Side-chain changes in a nanobody designed against a bacterial globin

The target was a bacterial globin, with this sequence: MLTPRDLFLDSLERCAADEGFLPTFYRRFLASSREVRDKFRHTDFEQQNEMLLNSLRLVAAATAGAQRGLSELKERAKTHDRHHLNIRPQLYEFWRVAIVLTASEFDPLWSDTTEDAWNRILGTVIDHMVRHY

The starting nanobody, numbered sequentially along its chain like the target, was: QVQLVESGGGLVQPGGSLRLSCAASGIDISKQNMGWYRQAPGKQRELVARSLPHGSTYYADSVKGRFTISRDNDKSTVYLQMNSLKPEDTAVYYCNIRTFNEERGKSEDSWGQGTQVTVSS

In silico complex, binder last:
């Protein structure tokens, strides 16, 4: 029986096999609010694609206690807190909706079970980020 | 309100062909995740083919090379061309639209009533 982490990672790799996955996500996320656009106006998302994918892989591992995943999650919380990038907690919902919708469009095996796994993994990550804001 | 109506099912001999149609109303299908599922007696419903919003298609291993999904957005219709049919393909075939509810952050499925395909050995 696959865990939510396994379902999420399998789905992420199916999505990432299509080069359009992350660009579609970024476009959708930037369109979600003016505050998001302002925060990311100078970001070169093409250079950031592989970093985002690797961060997602590592933070999913953190839900199972893997040390490298926990270290990545701690680093993301620090860089996104009010003293650095200042990513306000409400922006994470825009992020979650954008990436889950995009994954649902790029994962041919998307199901209620896959969607639940994405929401559980991302919810854990977002909860951590919000707590350390 | 989304409504899906399948047609084109019937009785065929092994090796035969059928073309299923799914007429959609109440929604613009051009950017929707559309699929065909099937359910044989006593079995669980299974995914057969999917047409993704960005143009990619997916096929279950058991039908690859024999079935082709396509869509005509102007007619709000999705098709499943089924060739080289086998007795194992006997099932009720269902059309599916999967939409995303942004307020709930969740996908929602709409289903047709189904069309029977019977392949007699």

All structures and outcomes below were computed rather than measured, with the effect of each change judged from a prediction of the complex.

The first variant, S56T in CDR2, was predicted to destabilize the complex greatly. Ser56 of the nanobody had only grazed Asp18, in a loop of the target, and with threonine in its place the nanobody could not be positioned reliably. Threonine keeps the hydroxyl group but adds a methyl group on the β-carbon, which may have crowded the site or strained the backbone. The faint original contact did not explain so large an effect, and the starting design remained the parent sequence.

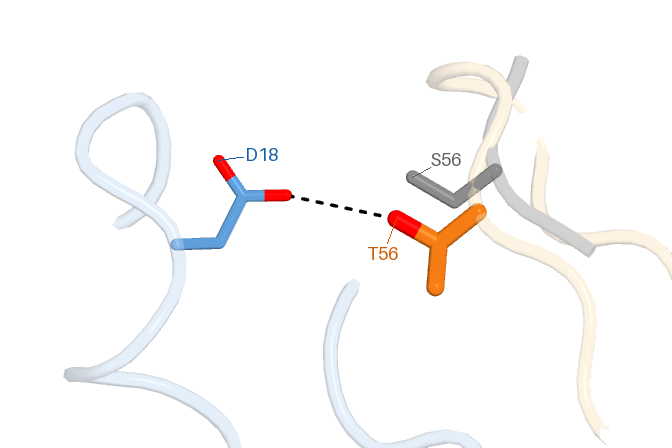
The S56T change beside target Asp18, with the old side chain in gray, the new one in orange and target residues in blue. These views use one predicted model apiece and draw its polar contacts as dashes; the text goes by what most predictions agree on, which may be fewer bonds.

H54T, also in CDR2, was likewise predicted to cause a large loss of stability, and was not kept. The nanobody's His54 had rested against Phe106 in a target helix, whereas the variant had no dependable binding orientation. An imidazole ring offers a broad, flat surface to an aromatic neighbor, and the shorter, branched threonine was probably a poor substitute.

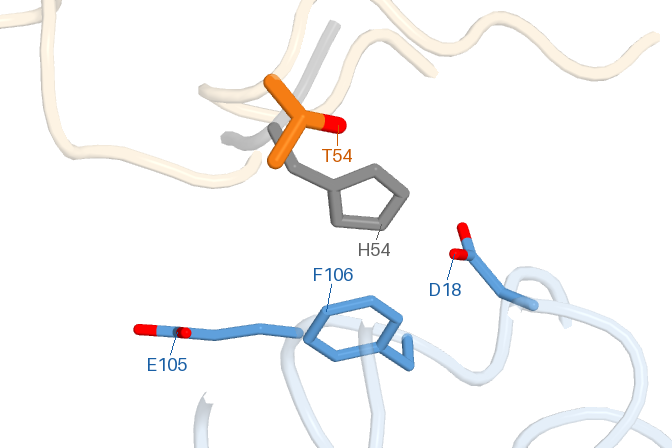
The H54T variant laid onto the earlier design's pose, near target Asp18, Glu105 and Phe106.

In CDR3, E102N was predicted to destabilize the complex severely. Glu102 of the nanobody had made only marginal contact with target Leu101, yet the asparagine variant gave no trustworthy model of the complex. The change shortened the side chain and removed its negative charge, but the contacts did not reveal which of these mattered. Glutamate was retained.

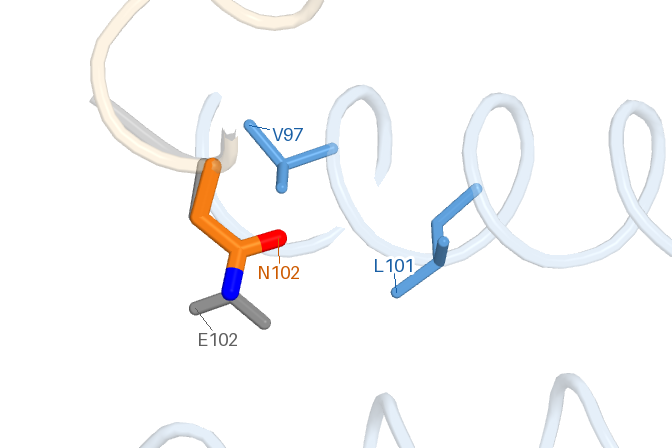
The E102N change near target Val97 and Leu101.

A steep fall in predicted stability also followed R50L in CDR2. The nanobody's Arg50 had lain just within reach of Pro108 in a target loop, and with leucine the placement of the nanobody became uncertain. Although leucine might seem a natural partner for a proline ring, it lacks the length, charge and hydrogen-bond donors of arginine. Arg50 may have helped to organize the nanobody's own binding surface, and it stayed in the parent sequence.

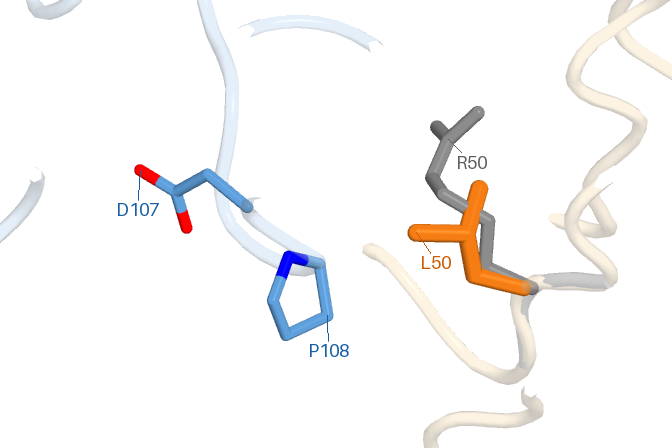
The R50L variant laid onto the earlier design's pose, near target Asp107 and Pro108.

The CDR3 change R98S left the predicted stability essentially unaltered. Arg98 of the nanobody had leaned against target Trp110 and hydrogen-bonded to its backbone, while the small serine made no persistent contact with the target. These interactions therefore appeared dispensable, a reminder that a well-formed contact need not contribute much net stability. Since serine offered no advantage, it was not adopted.

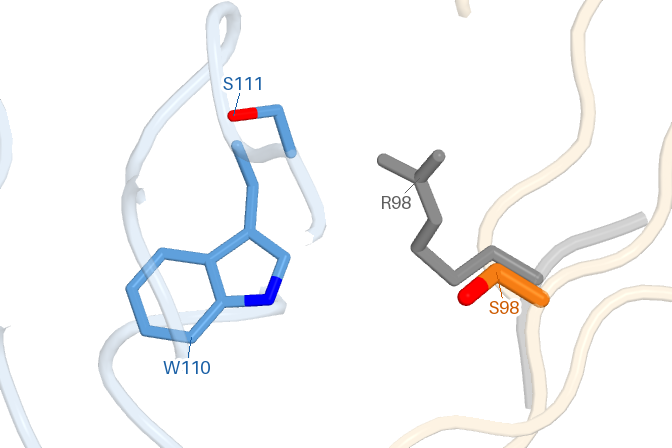
The R98S change near target Trp110 and Ser111.

N33L, in CDR1, was predicted to destabilize the complex, though less drastically than the earlier losses. The nanobody's Asn33 had donated a hydrogen bond to the backbone of target Ser104, and the leucine variant could not be docked with confidence. Leucine is somewhat bulkier and entirely nonpolar, so it may have fitted badly beside a polar backbone group. The parent sequence was unchanged.

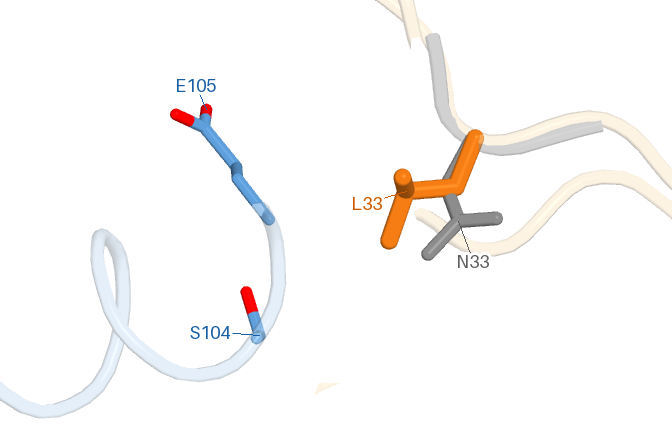
The N33L variant laid onto the earlier design's pose, near target Ser104 and Glu105.

With S107V in CDR3, the complex was predicted to be much less stable. Ser107 of the nanobody had hydrogen-bonded through its side chain to target Trp110 and Glu115, and through its backbone to Glu115 as well. No reliable arrangement emerged for the variant. Valine has no hydroxyl group and would put methyl groups beside a carboxylate, which probably disrupted this polar network. Serine was kept.

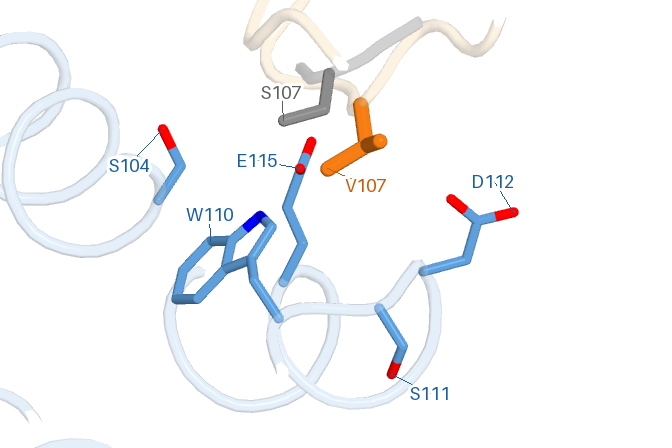
The S107V variant laid onto the earlier design's pose, near target Ser104, Trp110, Ser111, Asp112 and Glu115.

R98W was predicted to destabilize the complex strongly and was also discarded. In place of the arginine's packing and backbone hydrogen bond at target Trp110, the variant showed no well-defined interface. Serine had given up the same contacts at no apparent cost, so their loss was an unlikely explanation. More plausibly, the rigid indole ring did not fit a space that could accept either a flexible or a small side chain.

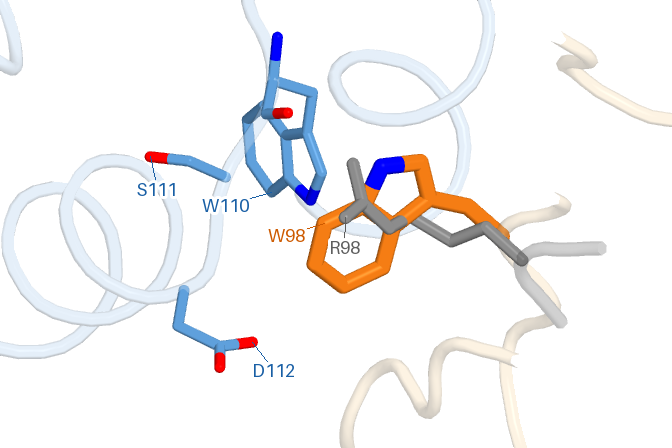
The R98W change near target Trp110, Ser111 and Asp112.

H54G brought another large predicted destabilization. Glycine removed the ring that had lain against target Phe106, and the nanobody again lacked a convincing position. Glycine also loosens the backbone, but the similar result with threonine suggested that the missing histidine side chain was the common cause. His54 remained in the parent sequence.

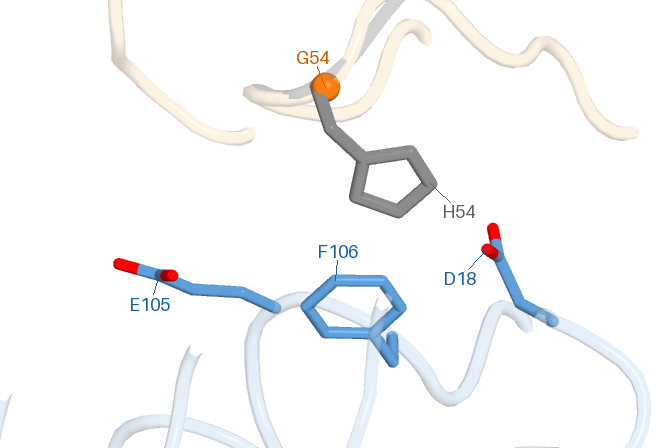
The H54G variant laid onto the earlier design's pose, near target Asp18, Glu105 and Phe106.

The CDR3 change G105V was predicted to stabilize the complex greatly. Gly105 of the nanobody had merely brushed target Glu115 and Asn119. The valine nestled against Val97 and Val100 on a target helix, while its backbone formed a hydrogen bond with Asn119. Burying nonpolar surface against nonpolar surface is generally favorable, and the branched residue may also have stiffened the loop in a suitable shape. This variant became the parent sequence.

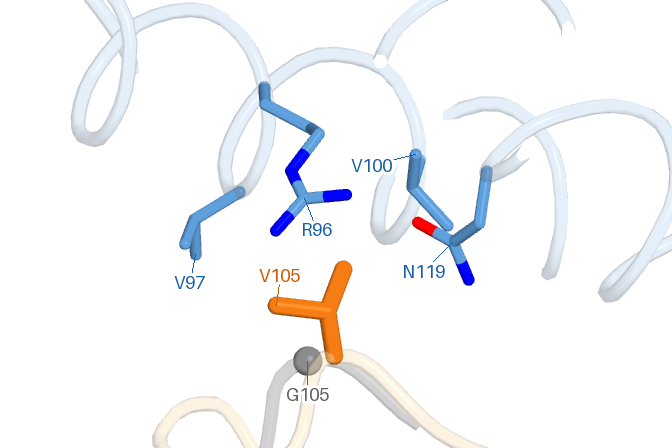
The G105V change near target Arg96, Val97, Val100 and Asn119.

On this background, N33S was predicted to stabilize the complex further. In the new parent sequence, the nanobody's Asn33 made only slight contact with target Ser104, and serine made no lasting contact at all. Elsewhere, however, the nanobody's Lys106 gained a salt bridge with target Glu115. The benefit was probably indirect, with a smaller polar residue leaving room for the loops to settle, which would also fit the poor result with leucine. Ser33 was carried forward with Val105.

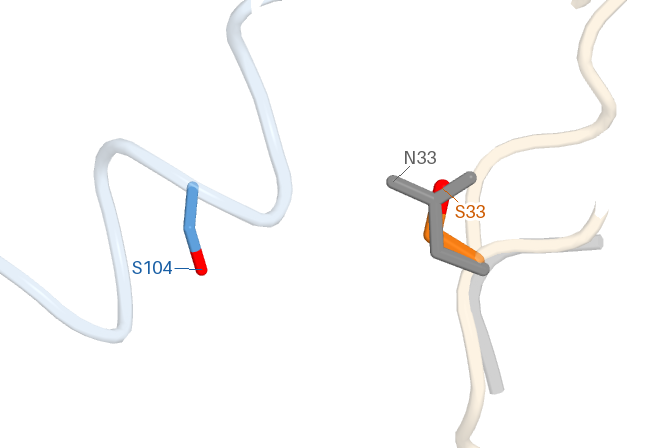
The N33S change near target Ser104.

H54T, repeated in the updated parent sequence, was again predicted to destabilize the complex sharply. By now the nanobody's His54 packed against target Glu105 and Phe106 and also hydrogen-bonded to Glu105. Threonine preserved the contact with Phe106 but lost those with Glu105, and the nanobody's Val105 no longer touched target Arg96. Contact with Phe106 alone thus seemed insufficient. Histidine, which can both pack and donate a hydrogen bond at a longer reach, was retained.

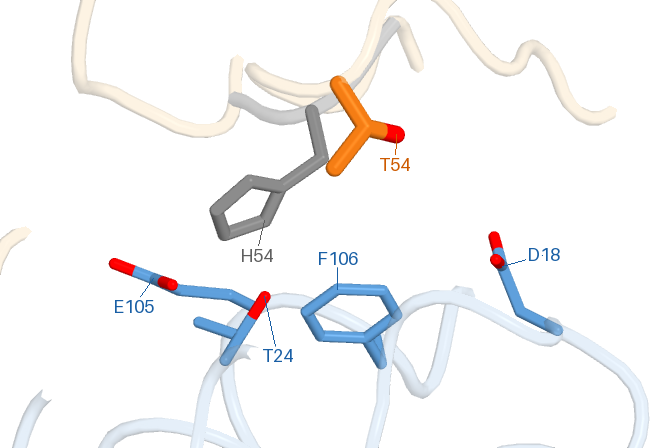
The H54T change near target Asp18, Thr24, Glu105 and Phe106.

E102V lowered the predicted stability of the complex and was not carried forward. The nanobody's Glu102 had come to lie against target Val97, and valine did the same. The nanobody's Lys106 gained a salt bridge with target Asp112, but its His54 stopped packing against target Glu105. These mixed shifts gave no clear explanation. As both asparagine and valine had fared worse, the length or charge of glutamate may have been useful here.

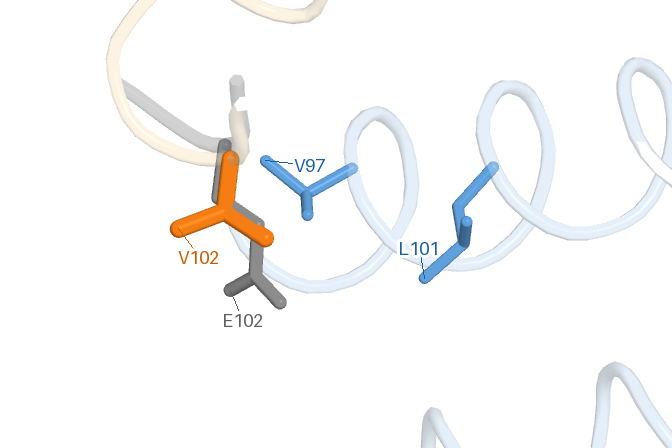
The E102V change near target Val97 and Leu101.

The conservative change V105T was also predicted to destabilize the complex. Val105 of the parent sequence packed against target Arg96, Val97 and Val100. Threonine maintained the contacts with Arg96 and Val100, along with the backbone hydrogen bond to Asn119, but lost Val97. The two side chains have nearly the same shape and differ by a hydroxyl in place of a methyl group, so the comparison suggested that nonpolar character mattered in addition to branching. Valine stayed.

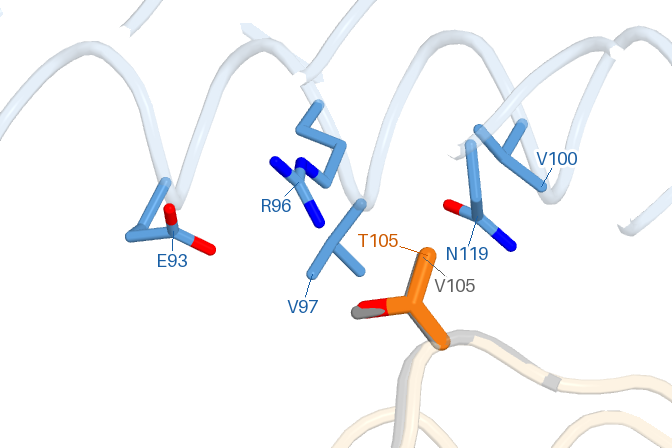
The V105T change near target Glu93, Arg96, Val97, Val100 and Asn119.

L52N, in CDR2, was predicted to stabilize the complex and was adopted. The nanobody's Leu52 had packed against target Pro108, whereas asparagine lay against target Glu105 and hydrogen-bonded to its backbone. The surrounding contacts shifted too. The nanobody's framework residue Leu47 took up packing against Pro108, its His54 reached target Thr24, and its Tyr58 hydrogen-bonded to target Asp18 while leaving Leu109. Its Arg98 lost the hydrogen bond to the Trp110 backbone, and its Asp109 was no longer close to the like-charged target Asp112. The amide probably suited the exposed backbone near the end of the target helix, although the gain could not be assigned to any single contact.

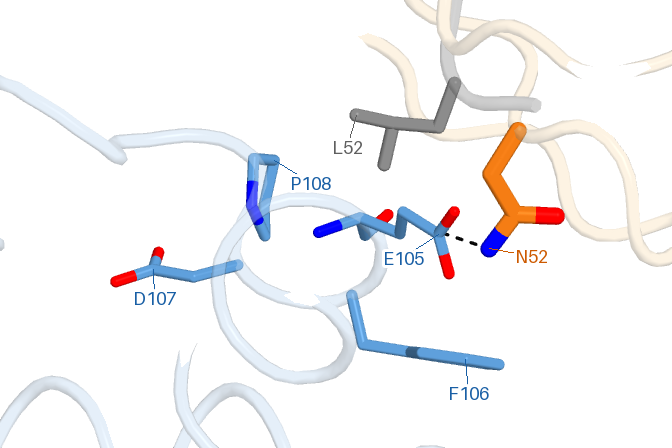
The L52N change near target Glu105, Phe106, Asp107 and Pro108.

The best design combined G105V, N33S and L52N. It was predicted to form a far more stable complex than the starting design, with a confidently modelled interface, and its sequence was: QVQLVESGGGLVQPGGSLRLSCAASGIDISKQSMGWYRQAPGKQRELVARSNPHGSTYYADSVKGRFTISRDNDKSTVYLQMNSLKPEDTAVYYCNIRTFNEERVKSEDSWGQGTQVTVSS

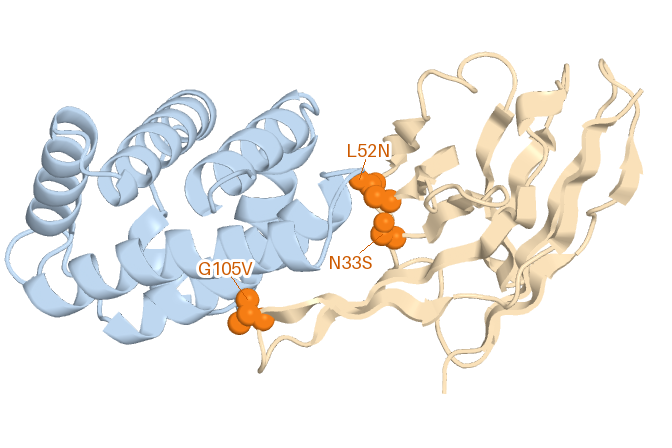
The whole final complex, with the target in pale blue, the nanobody in pale orange and the side chains that differ from the start as orange spheres.

Overall, the predictions favored a binder that met the target's nonpolar helical surface with nonpolar side chains and its polar surroundings with well-placed hydrogen bonds. In CDR3, valine at position 105 covered target Arg96, Val97 and Val100, beside the nanobody's untested Phe100 on target Val100 and Leu101. Serine at position 107 supplied a small hydroxyl-bearing side chain for target Trp110 and Glu115, and the neighboring Lys106 paired with Glu115. In CDR2, asparagine at position 52 engaged the backbone of target Glu105, and histidine at position 54 spanned target Glu105 and Phe106. The nanobody's Ser56 and Tyr58 both hydrogen-bonded to target Asp18 in the final model, while its Tyr58 and Leu47 covered target Pro108. A small polar residue was preferred at CDR1 position 33.

The predictions disfavored glycine or threonine at nanobody positions 54 and 105, valine at 107, leucine at 33 and tryptophan at 98. They also favored leaving the nanobody's Arg50, Ser56 and Glu102 in place, even though these had scarcely touched the target at the outset.